# Reading an Acidic Surface: Designing a Minibinder for a DUF3052 Domain Protein

Look first at a tryptophan on a surface loop, followed closely by a short run of aspartates. It belongs to our target, a DUF3052 domain-containing protein from a Micrococcales bacterium, and our binder is a 94-residue minibinder. Every structure and every verdict on binding in this talk is computed; none is measured.

Target sequence: MHGASSWPLRRKHVSADAGSIDPEEAQRRASALHLDAGMTVQELNWDEDADPVIRSGIEAVIGGDLVDEDFDDVVDAVVMWWRDDDGDLVDGLVDAIGPLADHGVIWLMTPKPGREGHIESEDIADAAPTAGLQQTSTISAGSFWQGTRLVAPRSKR

Starting binder sequence: SIAEELLEAIERFLEVMEAGGAEPSPEFRRLVREAMRELRALAARGGGGRIEVSPEFKRALREVRLPPEATYAEKRDLRQARRRLWRLIRLAAQ

In silico complex, binder last:
Amino acid sequence: MHGASSWPLRRKHVSADAGSIDPEEAQRRASALHLDAGMTVQELNWDEDADPVIRSGIEAVIGGDLVDEDFDDVVDAVVMWWRDDDGDLVDGLVDAIGPLADHGVIWLMTPKPGREGHIESEDIADAAPTAGLQQTSTISAGSFWQGTRLVAPRSKR
Amino acid sequence: SIAEELLEAIERFLEVMEAGGAEPSPEFRRLVREAMRELRALAARGGGGRIEVSPEFKRALREVRLPPEATYAEKRDLRQARRRLWRLIRLAAQ
């Protein structure tokens, strides 16, 4: 529990630069993710090290809150935070694909080079096709995180 | 059995919480005791079938945080324990 309390934490009060986040700037940064208003976006493996600006921007773009691991319906996209010691990346990606709509996208957020938990680009490039995904682009998701776009396969064969 | 795997995952999560310096509330302790009691009973009866943990317990697990002074390794261990626990919760509910 945080401190001596078990009160539920509201995600919109995530620490760090929360009080200084410019909503328009956050939304502009999130535009690189090519998400649309009304999408259901699932966030997986979140922790306090996640970038609050890109998270805020995603919510502004889609016009709603991110859904979490407990969400049990189809999602249009997944944002998954992953560090090199978070376990088998292929297993994580396969789990993320389960609720994903046809032509859905996974944005894999990993620490940048030189940061703790960094995942080598070769490891992402190997894991994606093993999980049945295609890597299409990479963006900066703030000073600590890199976002890799992984596209779900078209209708199954 | 799934009930036994859930018990082990909960115990691991609690160990990591305490090692990282979390101080569980009386309400959290109550929810954990209740969940573990029910899971032990299910395991003793052969533990078959679908298991659904309460929404309150799921919320409590999701919201656990370590204090800011916790090390990177301690925070990592909590993430790993939480993710394994969530995987088992989902599997048990199927």
């Amino acid at each position: 529990m945080h401190g001596a309390s078990s009160w539920p934490l509201r995600r919109k009060h995530v620490s760090a630069d929360a009080g200084s986040i410019d909503p328009e700037e956050a939304q502009r940064r999130a535009s690189a993710l090519h998400l649309d208003a009304g999408m259901t976006v699932q966030e997986l493996n979140w922790d306090e090290d996640a970038d609050p600006v890109i998270r805020s921007g995603i919510e502004a773009v889609i016009g709603g809150d991110l859904v979490d691991e407990d969400f049990d319906d189809v999602v249009d996209a997944v944002v998954m935070w992953w560090r090199d010691d978070d376990g088998d990346l292929v297993d994580g990606l396969v789990d993320a694909i389960g609720p994903l709509a046809d032509h859905g996208v996974i944005w894999l957020m990993t620490p940048k080079p030189g940061r703790e938990g960094h995942i080598e680009s070769e490891d992402i490039a190997d894991a994606a096709p093993t999980a049945g995904l295609q890597q299409t682009s990479t963006i900066s998701a703030g000073s600590f995180w890199q976002g890799t776009r992984l596209v779900a396969p078209r209708s199954k064969r | 059995s799934i009930a036994e795997e859930l018990l082990e995952a909960i115990e691991r999560f609690l160990e990591v919480m305490e090692a990282g310096g979390a101080e569980p509330s009386p309400e959290f302790r109550r929810l954990v005791r209740e969940a573990m009691r029910e899971l032990r009973a299910l395991a003793a009866r052969g533990g078959g079938g679908r298991i659904e943990v309460s929404p309150e317990f799921k919320r409590a697990l999701r919201e656990v945080r370590l204090p800011p002074e916790a090390t990177y390794a301690e925070k990592r261990d909590l993430r790993q324990a939480r993710r394994r626990l969530w995987r088992l919760i989902r599997l048990a509910a199927q």

That tryptophan is the target's W82, and the aspartates are D84, D85 and D86. More acids sit nearby: D47 and E48 on one loop, D68, E69 and D70 on another stretch, and D95 on a helix. The starting binder meets them mostly with positive charge, from helix 3, helix 4 and the loop between them. Each variant below is built on the current lead, which at first is this starting design.

## Helix 3 and the D68–D70 acids

We begin on the binder's helix 3 with R62Y. In the lead, R62 lies against the target's D68 and forms a salt bridge with it. For the R62Y variant, the predicted interface with the target binds worse, so the lead stays. The model does not settle on a trustworthy placement, so we cannot say what Y62 touches. A plausible reason is that tyrosine brings no positive charge to answer D68.

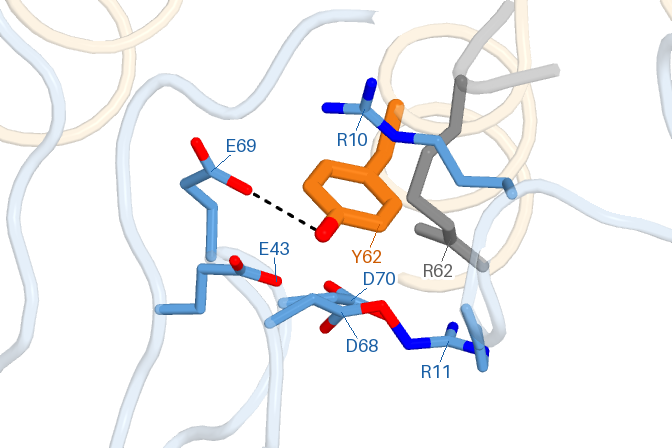
Close-up of R62Y near the target's D68, E69 and D70, with the old side chain gray, the new one orange and the target's residues blue. The close-ups each come from a single predicted structure, whose polar contacts are dashed; the discussion ignores those that don't recur across predictions.

The next variant pairs that substitution with one on helix 4: R62Y + Q80R. R62 is still bridged to D68, while the binder's Q80 hydrogen-bonds to the backbone of the target's D85. If the binder undergoes both, its complex with the target is expected to form less readily, and the lead is unchanged. Again there is no reliable placement for either new side chain. R62Y already lowers the prediction alone, perhaps through its missing charge, so this pair tells us little about R80.

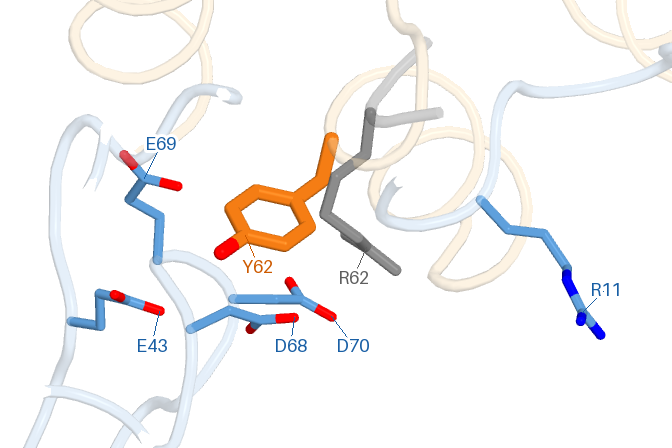
Close-up of R62Y in the paired variant, with the target's D68, E69 and D70 among the residues drawn.

## Helix 4 facing D47 and D86

Now K58R + R79E. K58, on helix 3, contacts the target's D70 and bridges to it. R79, on helix 4, bridges to the target's D47 and D86, though it also sits close to the target's R83, a like charge. Flag on K58R + R79E: possible affinity loss, by the model's estimate. We keep the lead. Neither new residue gets a dependable placement. The likelier culprit is E79, which would put a negative charge among acids, but the pair does not separate the two effects.

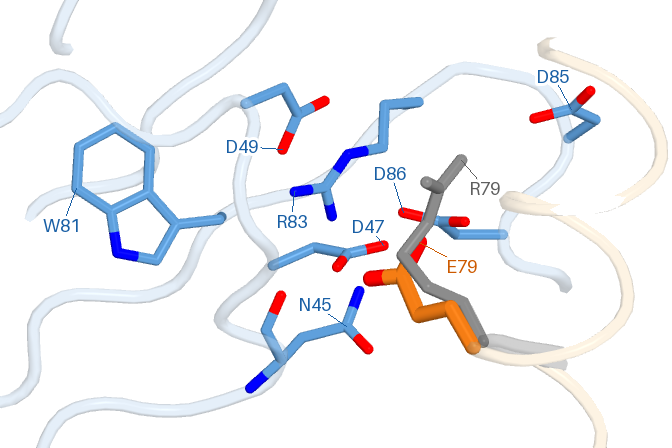
Close-up of R79E, laid onto the earlier design's pose, with the target's D47, R83, D85 and D86 among the residues drawn.

Staying at position 79, we take R65K + R79Y. R65, in the binder's loop, rests on the target's W46 and bridges to E48; R79 has the contacts just described. Mutant: R65K + R79Y; predicted classification: affinity-reducing. The lead holds. The new contacts cannot be read with confidence. K65 would keep its positive charge and Y79 would not, which may matter beside D47 and D86, but the blame remains shared.

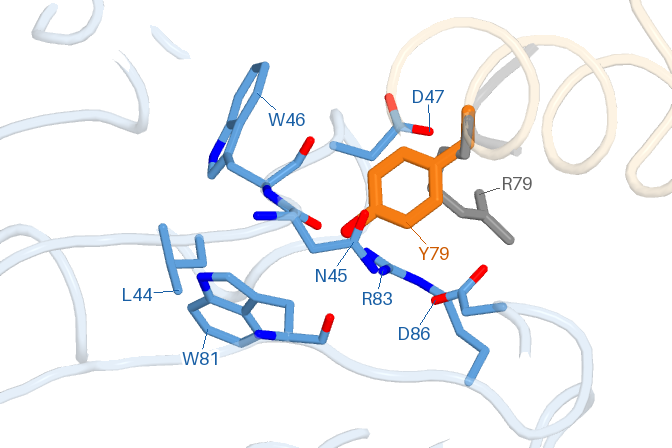
Close-up of R79Y, laid onto the earlier design's pose, with the target's W46, D47, R83 and D86 among the residues drawn.

## Beyond the main contacts, and back to D47

F28Q takes us to helix 2, where the binder's F28 has no lasting contact with the target. According to the prediction, the F28Q variant binds the target about as well as the current lead, and it is not carried forward. Q28 makes no lasting contact either. The modelled pose does shift: the binder's Q80 now lies against the target's D86, and the binder's W86 trades D70 for E69. A residue that meets nothing before or after gives little reason to expect a change.

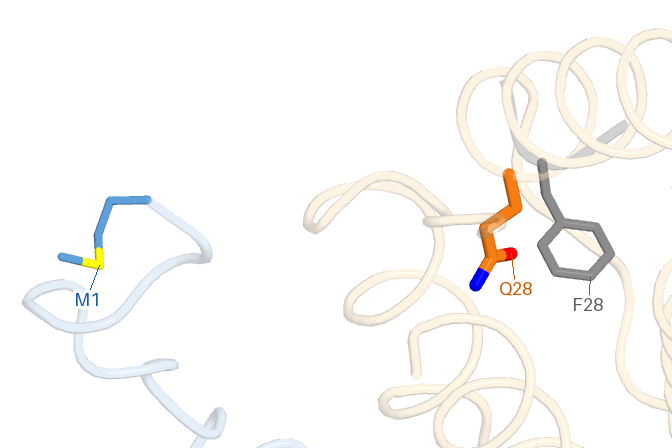
Close-up of F28Q, with the target's M1 drawn.

E63L returns to helix 3. E63 makes only a glancing contact with the target's L9. For the E63L variant, the interface with the target is predicted to bind worse, and the lead stays put. The model offers no firm position for L63. Leucine might seem a natural neighbor for L9, but it removes a negative charge near the target's basic stretch, R10 to K12. That could be the cost, though the contacts do not show it.

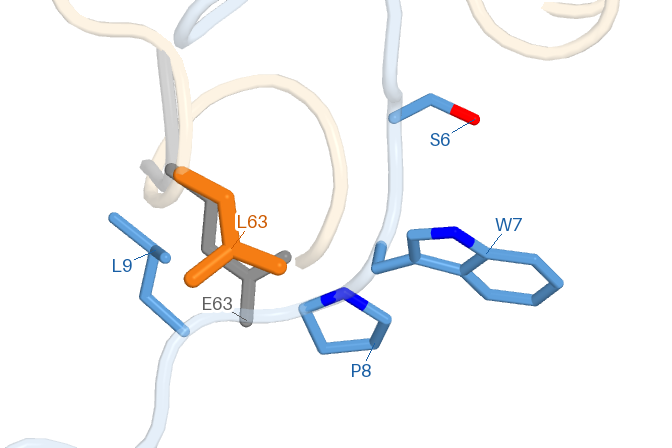
Close-up of E63L, laid onto the earlier design's pose, with the target's S6, W7, P8 and L9 drawn.

R79T tests position 79 by itself. The arginine being replaced is the one bridged to the target's D47 and D86. If the binder undergoes R79T, its complex with the target is predicted to form less readily, so the lead is retained. T79 has no trustworthy placement. Threonine is small and uncharged, and the inference is that this spot needs a positive charge to face its acids, even with the target's R83 close by.

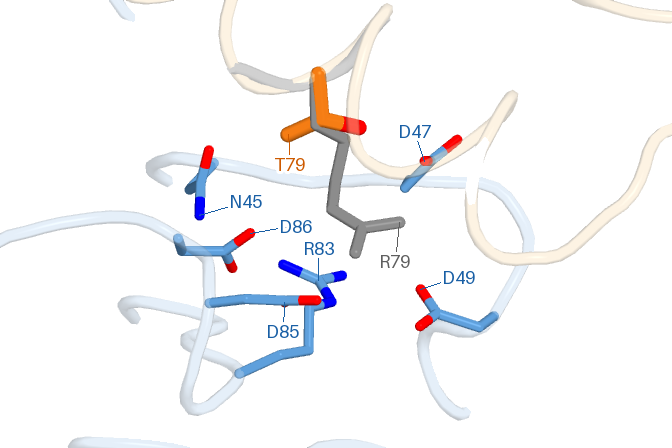
Close-up of R79T, laid onto the earlier design's pose, with the target's D47, R83, D85 and D86 among the residues drawn.

## Around D70 and E48

Next comes K58R + V64E. K58 still contacts and bridges to the target's D70; V64, in the binder's loop, has no lasting contact. Flag on K58R + V64E: possible affinity gain, as computed. This variant becomes the current lead, carrying R58 and E64. R58 keeps the same partner and the same salt bridge, while E64 touches nothing steadily. The pose shifts, bringing the binder's W86 onto E69 and costing R65 its bridge to E48. These contacts do not clearly explain the gain, and neither substitution can claim it.

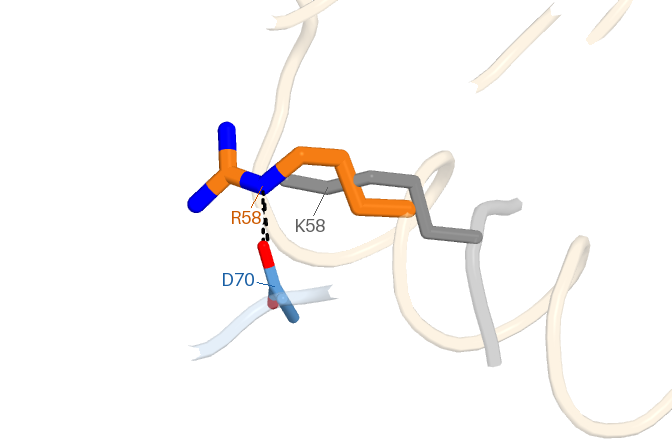
Close-up of K58R, with the target's D70 drawn.

On this new lead, R62Y comes round again. R62 now bridges to both D68 and D70 of the target. Mutant: R62Y; predicted classification: affinity-reducing, and by a large margin. The lead does not change. Y62 once more lacks a dependable placement. The old arginine answered two acids here, so losing its charge may cost more than before.

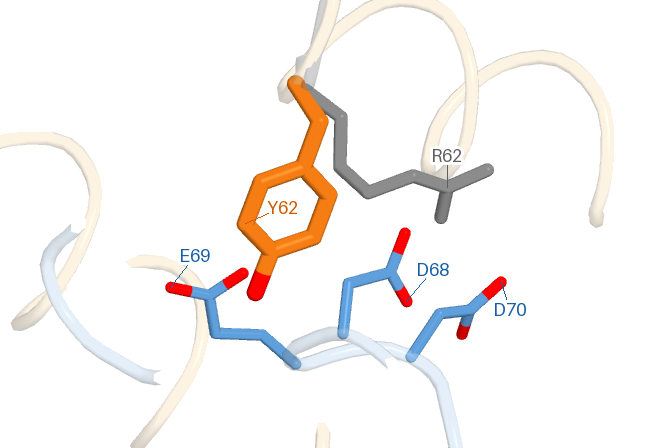
Close-up of R62Y, laid onto the earlier design's pose, with the target's D68, E69 and D70 drawn.

K75H moves to the start of helix 4, where the binder's K75 forms a salt bridge with the target's E48. According to the prediction, the K75H variant binds the target far worse than the current lead, which we keep. The model cannot place H75 reliably. Histidine is shorter than lysine and mostly uncharged near neutral pH, so it is probably a weaker partner for E48.

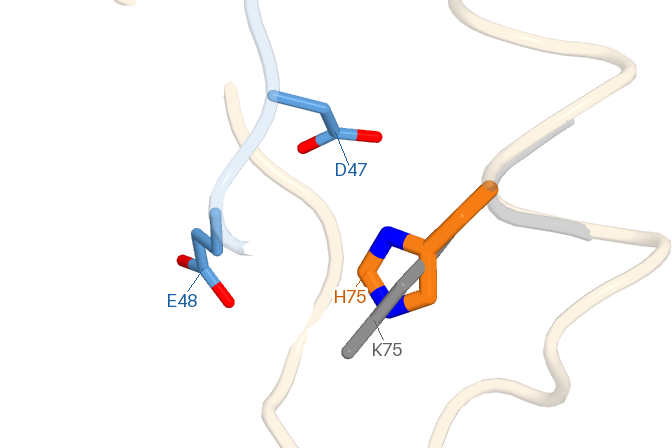
Close-up of K75H, laid onto the earlier design's pose, with the target's D47 and E48 drawn.

## The ground around W82

Here we reach the tryptophan we opened with. The substitution is R83W, on the binder's helix 4. The binder's R83 lies against the target's W82 and hydrogen-bonds to the backbone of D86. For the R83W variant, the interface with the target is predicted to bind far better, and this becomes the current lead. W83 reaches the target's L44, N45, W82, G92 and D95, with a hydrogen bond to D95. The pose shifts too: R65 bridges to D47, R79 lies against D86, and the binder's W86 leaves D70 for L44. The likely reason is that a broad aromatic side chain covers this mixed, partly greasy ground better than arginine does.

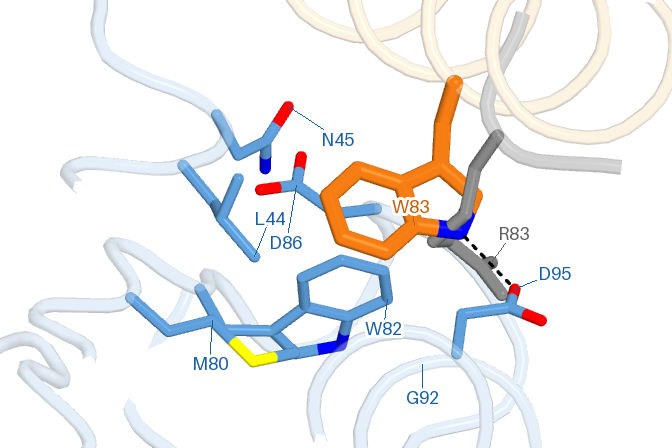
Close-up of R83W, with the target's L44, N45, W82, G92 and D95 among the residues drawn.

R58K, back on helix 3, reverses one earlier substitution while leaving E64 and W83 in place. R58 contacts and bridges to the target's D70. If the binder undergoes R58K, its complex with the target is expected to form less readily, and R58 stays in the lead. K58 keeps both the contact and the bridge, so nothing at this position explains the drop. What disappears is W83's hydrogen bond to D95, as the pose shifts. That loss may contribute, but why lysine would cause it is unclear.

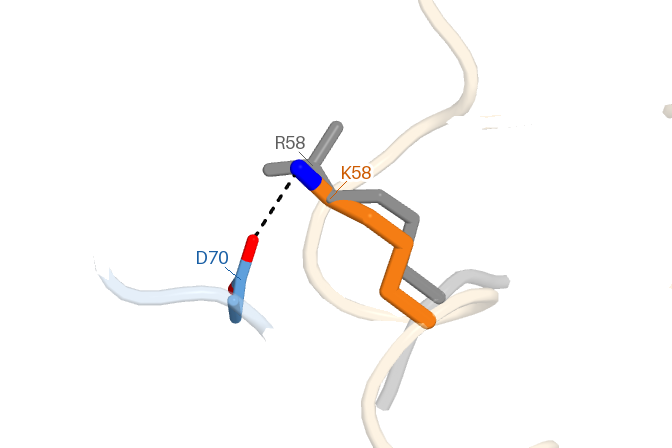
Close-up of R58K, with the target's D70 drawn.

With W83 now in the lead, we try R62Y again. R62 contacts and bridges to the target's D68 and D70. Flag on R62Y: possible affinity gain, in the model's view, and Y62 enters the current lead. This time the placement can be read: Y62 lies against the target's E69 and D70. Elsewhere, K75 picks up a bridge to E48 while R65 gives up its bridge to D47. The same substitution fell short on two earlier leads, so its value seems to depend on its surroundings. Perhaps the tyrosine's aromatic contacts now repay the lost charge.

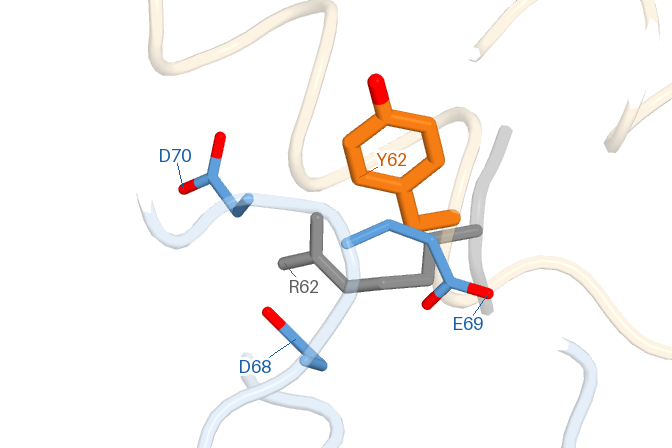
Close-up of R62Y, with the target's D68, E69 and D70 drawn.

## Helix 4 from E48 to D95

K75R + W86R changes two helix 4 positions. K75 bridges to the target's E48. The binder's W86 lies against L44, E69 and D95 and hydrogen-bonds to the backbone of E69. Mutant: K75R + W86R; predicted classification: strongly affinity-reducing. The lead is kept. R75 preserves the bridge to E48, and R86 preserves the hydrogen bond and the contact with E69, but contact with L44 and D95 is gone. Y62 also comes away from D70. Losing the tryptophan's aromatic surface over L44 is a reasonable suspect, although K75R was not tested alone.

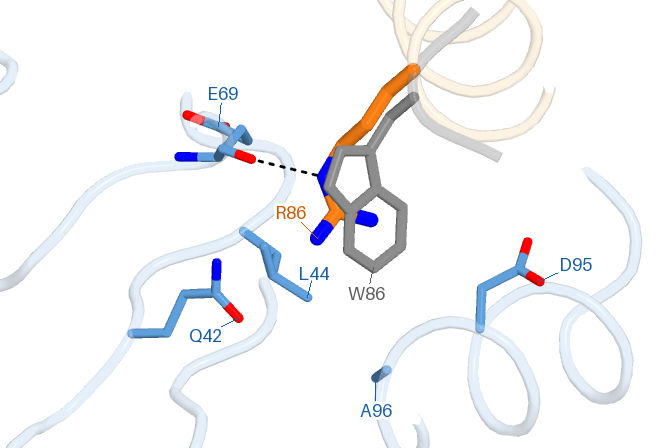
Close-up of W86R, with the target's L44, E69, D95 and A96 among the residues drawn.

L66S sits in the binder's loop, where L66 just grazes the target's E48. According to the prediction, the L66S variant binds the target far worse than the current lead, so L66 remains. S66 has no lasting contact, Y62 loses D70, and K75 loses its bridge to E48. L66 itself touches so little that its direct contact cannot account for the drop. Its greasy side chain may instead help hold the loop in shape.

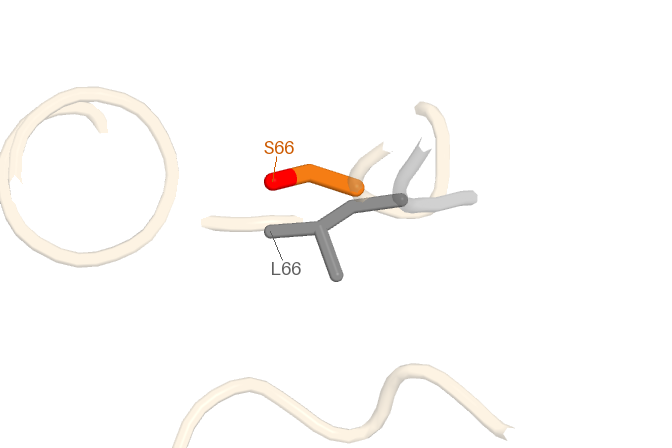
Close-up of L66S, with no target residue near enough to be drawn.

Q80R now appears without a partner. The binder's Q80 hydrogen-bonds to the backbone of the target's D85 and lies against D86. For the Q80R variant, the predicted interface with the target binds far worse, and the lead keeps Q80. R80 has no dependable placement. An added positive charge near two aspartates sounds attractive, yet the prediction goes the other way; arginine may simply be too bulky where glutamine fits.

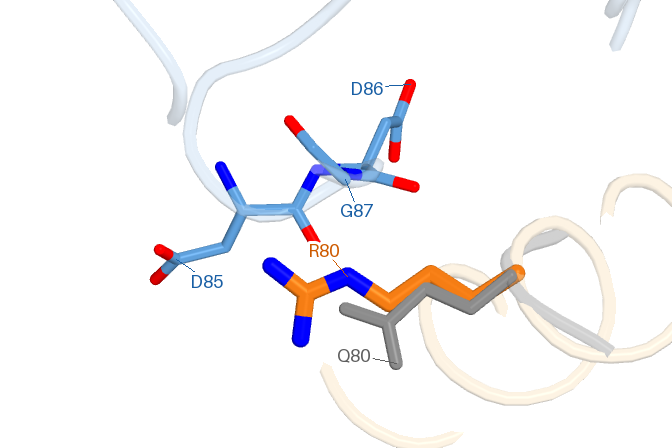
Close-up of Q80R, laid onto the earlier design's pose, with the target's D85, D86 and G87 drawn.

## What this target wants from a binder

The overall best design is therefore the lead that entered with Y62. It carries K58R + R62Y + V64E + R83W, and its complex is predicted to be far better than the starting one.

Final binder sequence: SIAEELLEAIERFLEVMEAGGAEPSPEFRRLVREAMRELRALAARGGGGRIEVSPEFRRALYEERLPPEATYAEKRDLRQARWRLWRLIRLAAQ

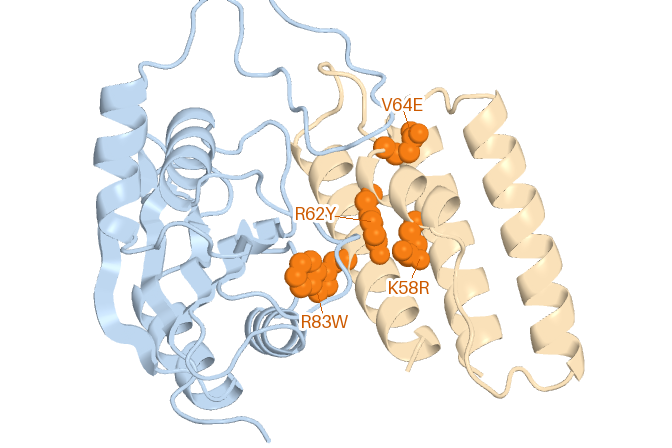
The whole final complex, with the target pale blue, the binder pale orange and the side chains that differ from the start shown as orange spheres.

The predictions favor a broad aromatic side chain at binder position 83, covering the target's L44, W82 and D95. That is the clearest large gain. They also favor keeping the tryptophan at 86, which spans L44, E69 and D95, though arginine there was tested only alongside K75R.

Around this aromatic center, they favor well-placed positive charge. Position 79 wants arginine facing D47 and D86: threonine alone did worse, and glutamate and tyrosine did worse in pairs. Position 75 favors lysine over histidine opposite E48; arginine keeps that bridge but remains unresolved. At 58, arginine is preferred to lysine opposite D70, at least once W83 is present, for reasons the contacts leave open. R76, bridged to D85, and R87, bridged to D95, look useful in the final model but were never varied.

More charge is not always better, however. At 80, the predictions favor a neutral glutamine that reaches the backbone of D85. At 62, tyrosine helps only in the lead that already has W83; before that, arginine is preferred.

What to avoid, on this evidence, is removing positive charge beside D47 and D86, forcing arginine into position 80, or trimming L66 because it scarcely meets the target. E63 also deserves caution, since leucine there was predicted to be worse. The contribution of E64 is still unknown, because it was never separated from R58. And a substitution that fails on one lead may merit another look when its neighbors change.